Interviewer: The target is a DUF2255 family protein from Actinomycetes, possibly just one domain of it, and the binder is a nanobody.

The target sequence is: MTPEELTLVCAAEELEIAARRWTPIWVVCVGAHPYVRSWYRRDTGWFAHVLKAGRAAVRVPGLQIDVTVEDIGALPAGLRSDIDAAYRTKYGRYGAGGVGPMVTDAAAATTLRLS

The starting nanobody is: EVQLVESGGGLVQPGGSLRLSCAASGFDFSLYSMSWVRQAPGKGLEWIGRIGALGSAFYNPSLKSLVTISRDNSKNTLYLQMNSLRAEDTATYYCARHYLPPGSGDDDTPEYWGQGTTVTVSS

Predicted complex (target, then binder):
């Protein structure tokens, strides 16, 4: 992923990921990597589809690229904390009811790294 | 209670244009992604497009050149502009509200639906 591509992905309100269909999801960036989560399910839907494939097409306004998908599951505590903070910073306008589900232990276990 | 009320449907000639509206109430419209979906008589649901809370829109590729989705958060209103209408565009048109966060439900299947407004394209 080029620096220009990373900038567009990280700035986007939502990222669409190609599973059975284009599915909009939230995206945050820590360091040089975007991260995405499925807050309630690992075994169905877009998450299971892209995890099984190990890669997916993603798109944001002005960009569509293919990425490698890595399940980083049991995150190191520091990275977990940084990703949680990125969600709270980027999506805090949605309130505790919106962003809260994304920063639970269950949601963190669904963390995928895109590259 | 969440309410979504579509309007602007009716009879239109082939080649014509139409703008549909969806009035939203009972929730903070400015926080939610919204969709337009249609159902032709005897057919399944066909997704037209989705617009994020801040106005980023994504479209069904087969309809992208014919439709524009917009929103006015100050008026709690979602819009669908349709151009170059054909007989196959005859359908009931629904606005729908997605879950928060996006991607929830069955791959971002909308949570609430309006009653629909009927568009008939006939010469």
């Amino acid at each position: 992923m080029t620096p220009e591509e990373l900038t567009l992905v990280c700035a986007a309100e939502e990222l669409e990921i190609a599973a059975r269909r284009w599915t909009p999801i939230w995206v945050v960036c820590v360091g040089a990597h975007p991260y995405v989560r499925s807050w309630y399910r690992r075994d169905t839907g877009w998450f299971a589809h892209v995890l099984k494939a190990g890669r997916a097409a993603v798109r944001v306004p002005g960009l569509q690229i293919d990425v490698t998908v890595e399940d980083i599951g049991a995150l190191p505590a520091g990275l977990r904390s940084d990703i949680d903070a990125a969600y709270r910073t980027k999506y805090g306008r949605y309130g505790a009811g919106g962003v809260g589900p994304m920063v639970t232990d269950a949601a963190a276990a669904t963390t995928l790294r895109l590259s | 209670e969440v309410q979504l009320v579509e309007s602007g449907g009716g009879l239109v000639q082939p080649g014509g244009s139409l703008r549909l509206s969806c009035a939203a109430s009972g929730f903070d419209f400015s926080l939610y992604s919204m969709s337009w979906v249609r159902q032709a008589p005897g057919k399944g649901l066909e997704w037209i497009g989705r617009i994020g809370a801040l106005g980023s829109a994504f479209y069904n590729p087969s309809l992208k050149s014919l439709v524009t989705i917009s929103r006015d958060n100050s008026k709690n209103t979602l819009y669908l502009q349709m151009n170059s209408l054909r007989a196959e565009d005859t359908a009931t048109y629904y606005c729908a509200r997605h879950y928060l966060p996006p991607g929830s439900g069955d791959d971002d299947t909308p949570e609430y639906w309006g009653q629909g407004t009927t568009v008939t394209v006939s010469s």

What does the site look like?

Designer: It mixes charged and aromatic surfaces. The nanobody's CDR2 faces target Glu13, Glu14 and Glu16, CDR1 touches target Tyr94, and CDR3 spreads over target Arg21, Pro24, Trp26 and Trp39. Numbering is sequential along each chain, with no antibody scheme. All structures and binding outcomes here are computed, and none has been checked by experiment.

Interviewer: What does F58W do in CDR2?

Designer: It is predicted to diminish binding, so the starting design stays. Binder Phe58 rests against target Glu16, and tryptophan also reaches Arg59, Val60 and Pro61. Elsewhere, binder Gly103 gains a hydrogen bond to target Trp46 while binder Ser104 loses one to target Trp39. These contacts don't clearly explain the decline.

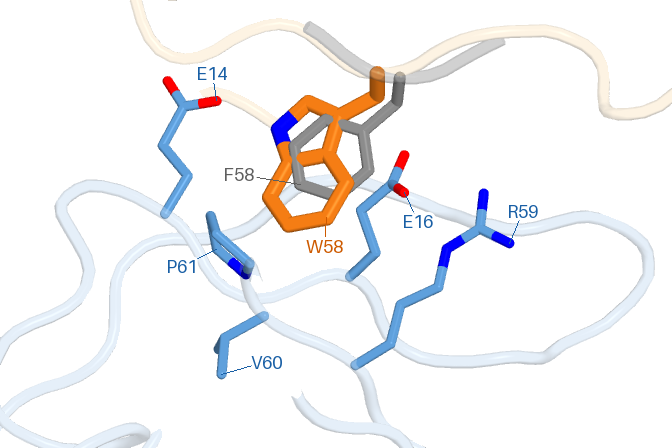
F58W beside target Glu16, Arg59, Val60 and Pro61, with the old side chain gray, the new one orange and target residues blue. Dashes in these pictures mark polar contacts in a single prediction; the text follows the consensus of the predictions, so the two can differ.

Interviewer: And G52A, in the same loop?

Designer: Predicted binding is about the same, and the substitution isn't kept. Glycine has no steady contact, whereas alanine touches target Glu13 and Glu14. Losses in CDR3, including binder Ser104's hydrogen bond to target Trp39, may offset that.

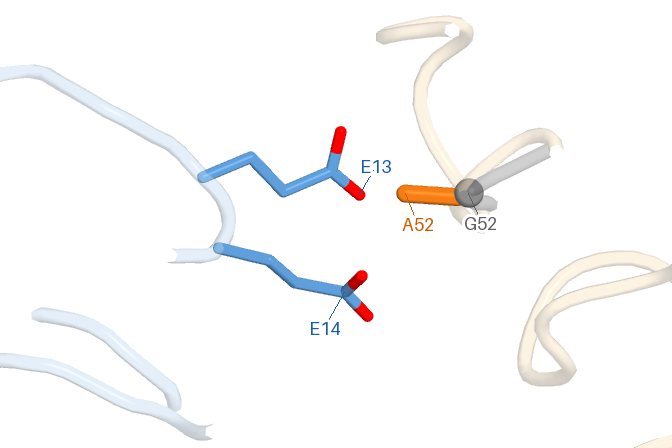
G52A beside target Glu13 and Glu14.

Interviewer: What about R50Y?

Designer: This variant is predicted to diminish binding greatly, and is set aside. Arg50, in CDR2, forms a salt bridge with target Glu14 and lies against Pro24. With tyrosine, the nanobody can't be placed reliably, suggesting that the starting interface depends on that charge pair.

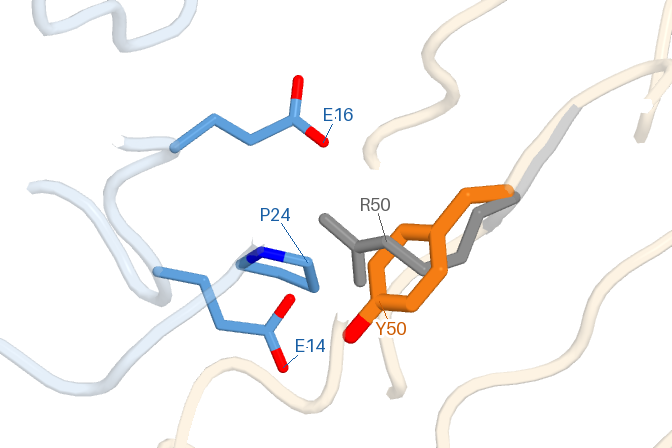
R50Y laid onto the earlier design's pose, with target Glu14, Glu16 and Pro24.

Interviewer: How does F58W/P101I/S104Y/D108N fare?

Designer: Together they are predicted to boost binding, giving the best design so far. Binder Trp58 again extends to target Arg59, Val60 and Pro61. In CDR3, Ile101 keeps proline's contacts with target Trp26, Trp39 and Met102, and adds the target's Gly98 and Pro101. Binder Tyr104 gives up serine's hydrogen bond but lies against target Trp39 and Tyr40, while binder Asn108 touches target Pro24 as aspartate does. Broader nonpolar contact plausibly helps, though no single substitution can take the credit.

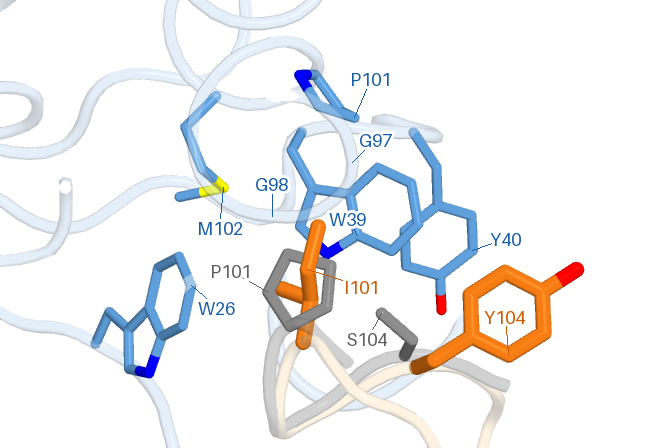
P101I and S104Y with target Trp26, Trp39, Tyr40, Gly98, Pro101 and Met102.

Interviewer: From that design, what does D106Y do?

Designer: It is expected to diminish binding sharply, so aspartate stays. Binder Asp106 sits against target Gly45 and hydrogen-bonds to its backbone. The variant has no dependable pose, perhaps because a bulky ring can't reproduce that close polar fit.

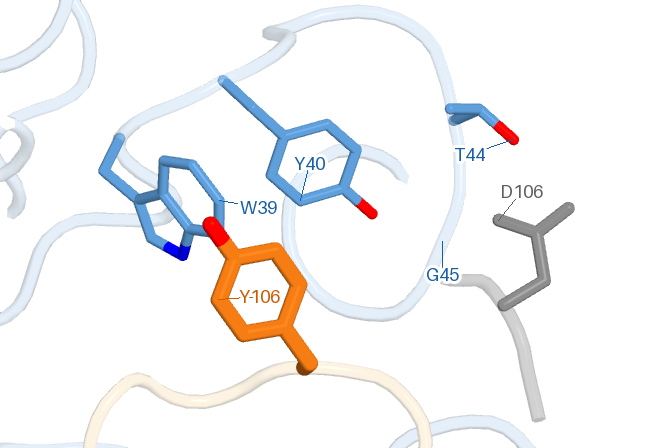
D106Y laid onto the earlier design's pose, with target Trp39, Tyr40, Thr44 and Gly45.

Interviewer: What happens with R50D?

Designer: Predicted binding is greatly diminished, and arginine remains. In the best design so far, binder Arg50 pairs with target Glu16 and touches Pro24. Aspartate makes no lasting contact. It is probably too short, and the target's nearby glutamates may repel it.

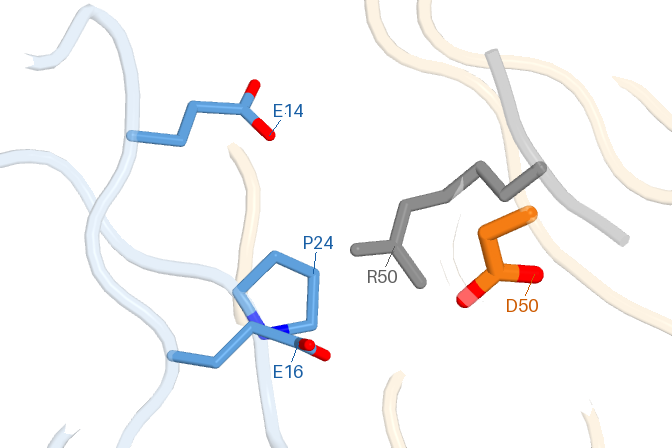
R50D near target Glu14, Glu16 and Pro24.

Interviewer: And the combination G52A/W58F/I101P/Y104S?

Designer: It is predicted to diminish binding and isn't carried forward. Binder Ala52 reaches target Glu13 and Glu14, but the reversions give up contact with target Arg59 and Val60 at position 58, target Gly98 and Pro101 at position 101, and target Tyr40 at position 104. That lost coverage seems to outweigh anything alanine adds.

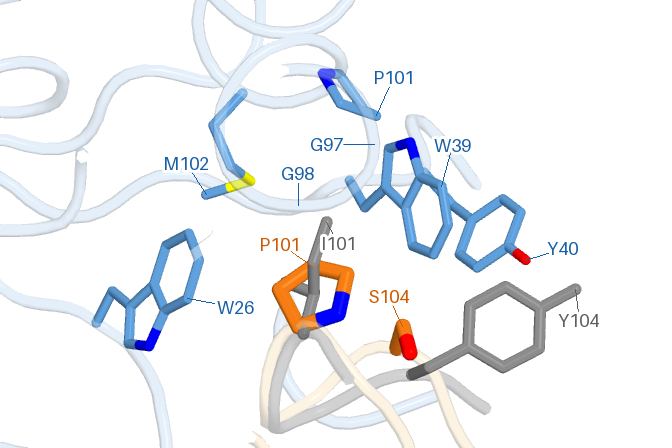
I101P and Y104S with target Trp26, Trp39, Tyr40, Gly98, Pro101 and Met102.

Interviewer: What does G103Y do in CDR3?

Designer: It diminishes modelled binding, so glycine stays. Binder Gly103 makes a backbone-to-backbone hydrogen bond with target Pro24. Tyrosine instead contacts target Ile25, Trp26, Ser38, Trp39 and Met102, and bonds to the backbones of Trp26 and Arg37. Meanwhile, binder Leu100 loses target Gly98 and binder Ile101 loses target Trp39. The ring may win its contacts at the expense of the loop's overall fit.

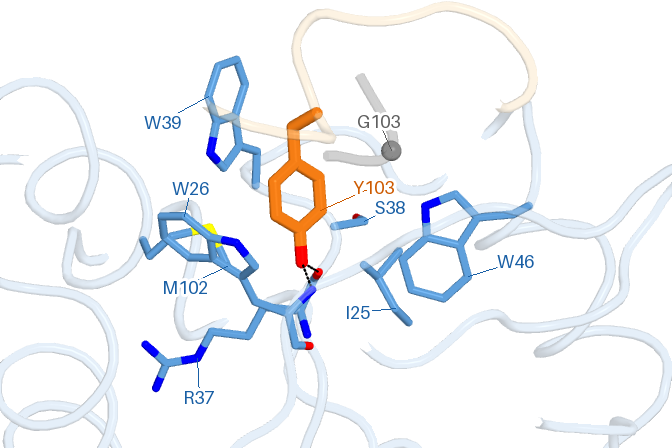
G103Y among target Ile25, Trp26, Arg37, Ser38, Trp39 and Met102.

Interviewer: How about R50I/L100Y/P102L/D106L?

Designer: This set is predicted to diminish binding severely, and is dropped. It removes binder Arg50's salt bridge and Asp106's hydrogen bond. It also replaces Leu100, which touches target Gly98, and Pro102, which nestles among target Glu14, Pro24, Ile25 and Trp26. No reliable pose emerges, and the individual effects can't be separated.

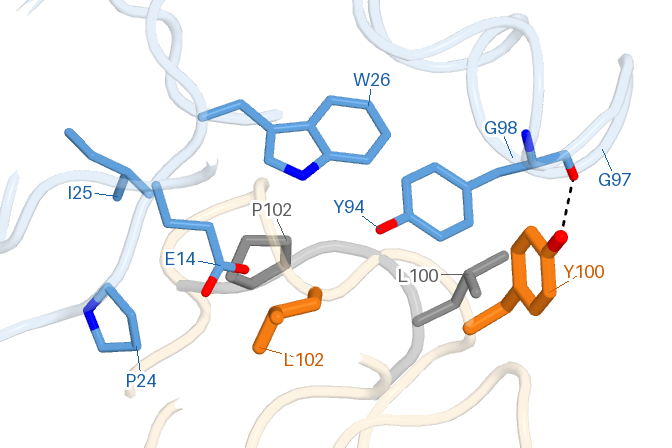
P102L and L100Y with target Glu14, Pro24, Ile25, Trp26, Tyr94 and Gly98.

Interviewer: And A53H/P102E/Y104L/D107Y?

Designer: Computed binding is again greatly diminished, so none is kept. Beforehand, binder Ala53 touches target Tyr94, binder Tyr104 meets target Trp39 and Tyr40, and binder Asp107 pairs with target Arg21. Putting a charge in Pro102's place, beside target Glu14, could be costly, but the variant's placement is too uncertain to tell.

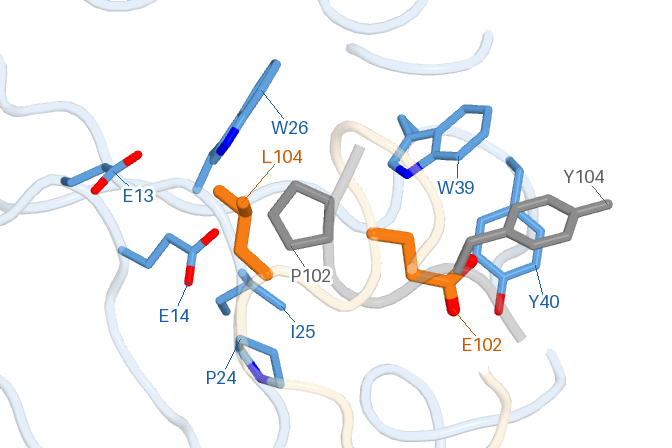
P102E and Y104L laid onto the earlier design's pose, with target Glu14, Pro24, Trp26, Trp39 and Tyr40.

Interviewer: What comes of N108R?

Designer: It is predicted to diminish binding, and asparagine stays. Binder Asn108 lies against target Pro24. Arginine instead touches target Trp22 and bonds to its backbone, but comes close to target Arg59. Repulsion between those positive charges may outweigh the new bond.

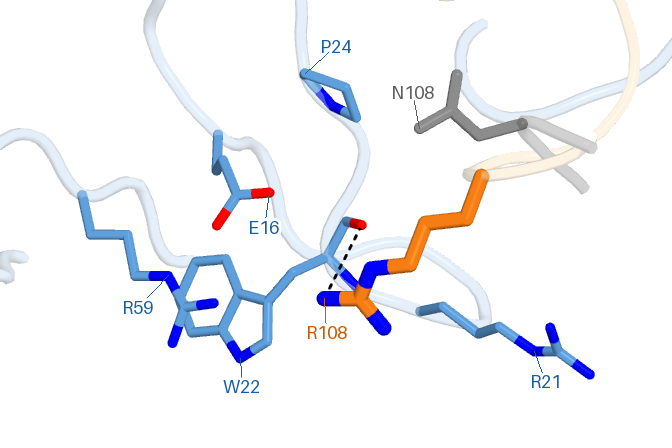
N108R near target Trp22, Pro24 and Arg59.

Interviewer: What does R50Y do in the current design?

Designer: Here it is predicted to boost binding, and the variant becomes the best design so far. Binder Tyr50 gives up arginine's salt bridge to target Glu16, keeps the Pro24 contact, and both touches and hydrogen-bonds to target Glu14. The only difference from the earlier R50Y variant is F58W/P101I/S104Y/D108N. Those substitutions may hold the nanobody well enough that the charge becomes dispensable and the ring can settle in.

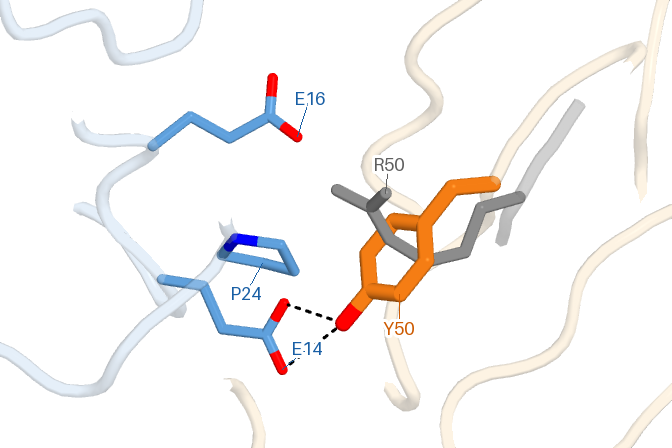
R50Y with target Glu14, Glu16 and Pro24.

Interviewer: What about D107E?

Designer: It leaves predicted binding essentially unchanged, so aspartate is retained. Binder Asp107 touches target Arg21, and glutamate adds a salt bridge and a backbone hydrogen bond to that residue. Such pairs between flexible side chains compete with water, which may be why this one adds little.

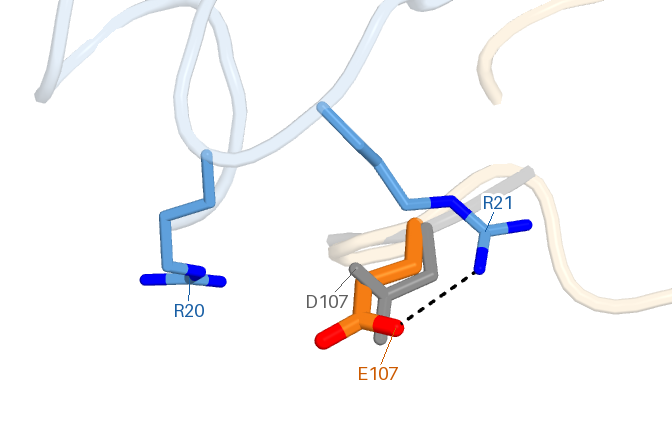
D107E beside target Arg20 and Arg21.

Interviewer: And G55P, in CDR2?

Designer: Proline is expected to diminish binding and isn't adopted. Binder Gly55 only grazes target Glu13, and proline has no steady contact. Binder Ser30 and Leu31 also lose their hold on target Arg93, and binder Trp58 loses target Val60. Proline's restricted backbone may reshape the turn and shift nearby loops.

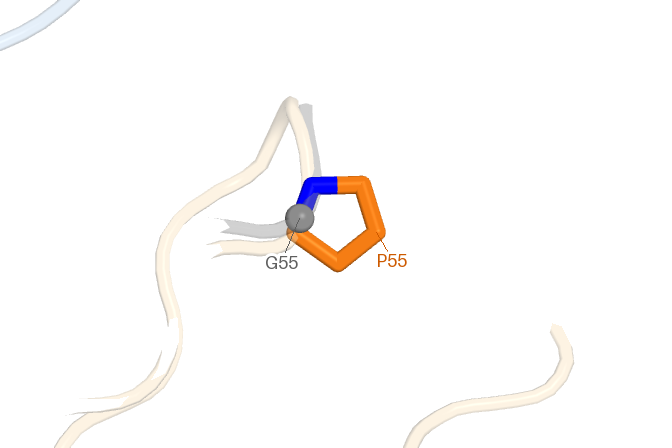
G55P, with no target residue close enough to be drawn.

Interviewer: How does P102L fare alone?

Designer: It is predicted to diminish binding drastically, so proline stays. Binder Pro102 fits among target Glu14, Pro24, Ile25 and Trp26, while the leucine variant finds no trustworthy pose. Proline's compact shape, its stiffening of CDR3, or both probably matter, which also fits the two combinations that replace it.

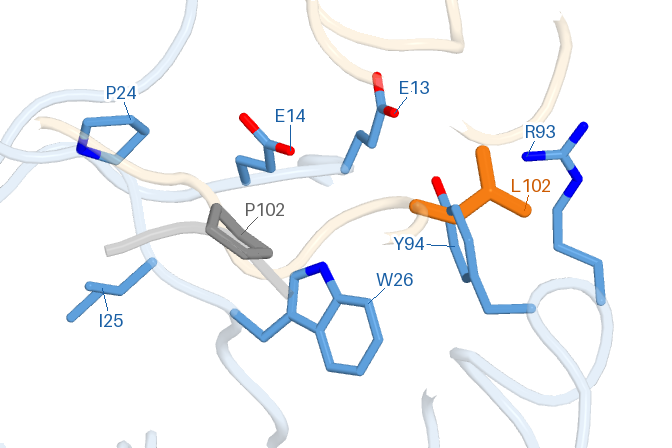
P102L laid onto the earlier design's pose, with target Glu14, Pro24, Ile25 and Trp26.

Interviewer: What does G52A do in this background?

Designer: It boosts predicted binding, making this the best design so far. Glycine only brushes target Glu13 and Glu14, whereas alanine's methyl group rests against both. Binder Ser56 gains backbone and side-chain hydrogen bonds to target Glu13, although binder Ile101 loses target Met102. Since G52A is neutral in the starting design, its value seems to depend on the surrounding substitutions.

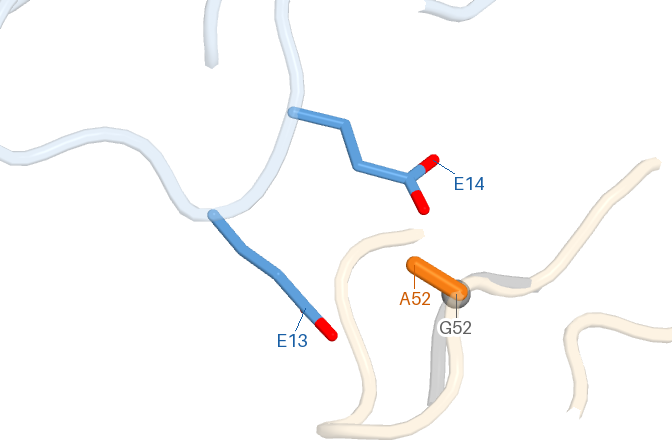
G52A with target Glu13 and Glu14.

Interviewer: What happens with W58F/I101P/Y104S/N108D?

Designer: Predicted binding is heavily diminished, and the reversions are discarded. They replace side chains that cover target Arg59 to Pro61, Trp26, Trp39 and Pro24, and the nanobody no longer has a reliable placement. What remains is the starting design with R50Y/G52A, supporting the idea that binder Tyr50 needs help from at least part of this group.

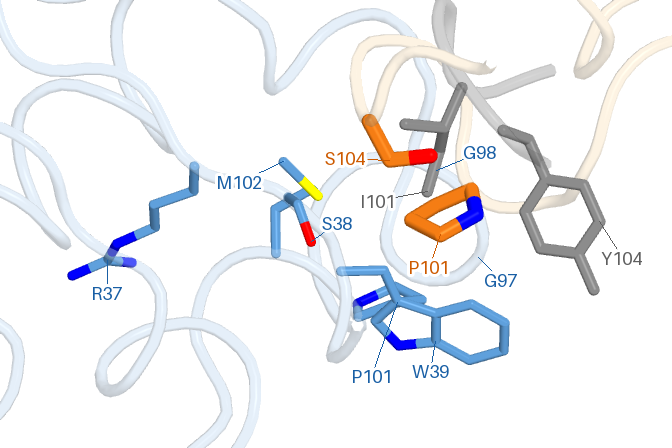
I101P and Y104S with target Trp39, Gly98, Pro101 and Met102.

Interviewer: And L31Y/Y104I/G105W/D107E?

Designer: That variant is predicted to diminish binding greatly and isn't kept. Beforehand, binder Leu31 touches target Arg93 and Tyr94, binder Tyr104 meets target Trp39, and the backbones of binder Gly105 and Asp107 bond to target Tyr40 and Arg21, respectively. Afterwards, no pose is dependable. D107E alone is neutral in an earlier background, so the other substitutions are likelier causes, but none is isolated.

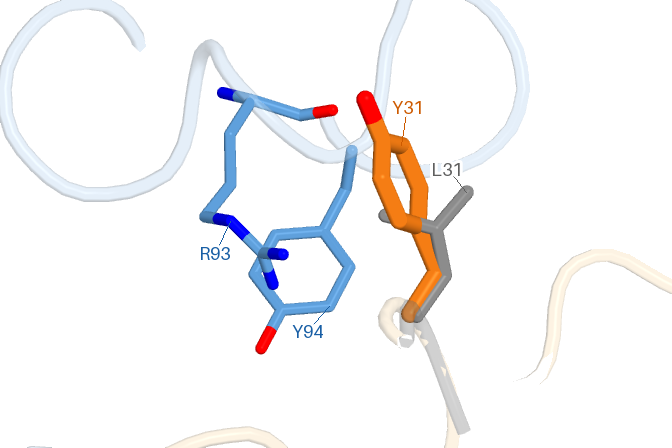
L31Y laid onto the earlier design's pose, with target Arg93 and Tyr94.

Interviewer: Which design is best overall?

Designer: The one carrying R50Y/G52A/F58W/P101I/S104Y/D108N. These substitutions are predicted to boost binding greatly over the start, with a confidently modelled interface.

Its sequence is: EVQLVESGGGLVQPGGSLRLSCAASGFDFSLYSMSWVRQAPGKGLEWIGYIAALGSAWYNPSLKSLVTISRDNSKNTLYLQMNSLRAEDTATYYCARHYLIPGYGDDNTPEYWGQGTTVTVSS

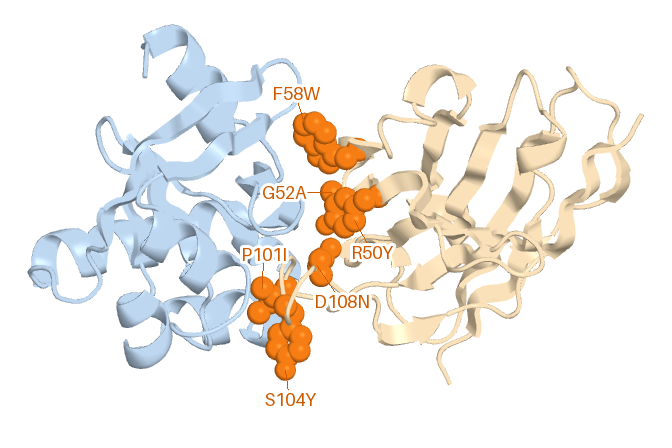
The whole final complex, with the target pale blue, the binder pale orange and side chains that differ from the start as orange spheres.

Interviewer: So what does this target want from a binder?

Designer: The predictions favor a CDR3 with Pro102 and Gly103 fitted against target Pro24 to Trp26. Around that core, they favor a group of binder residues: nonpolar Ile101 and aromatic Tyr104 by target Trp39, neutral Asn108 on target Pro24, and broad Trp58 across target Glu16 and Arg59 to Pro61. With that group present, the acidic patch at target Glu13 and Glu14 suits binder Tyr50's hydrogen-bonding ring and a small Ala52. Binder Leu31 and Leu100 cover target Tyr94, and either acidic residue appears acceptable at binder position 107.

In the binder, the predictions argue against replacing Pro102, and against tyrosine at 103 or 106, proline at 55, aspartate at 50 near the target's glutamates, or arginine at 108 near target Arg59. They also favor judging substitutions in context, since Trp58 and Tyr50 each diminish predicted binding when added alone to the start, yet both belong to the best design.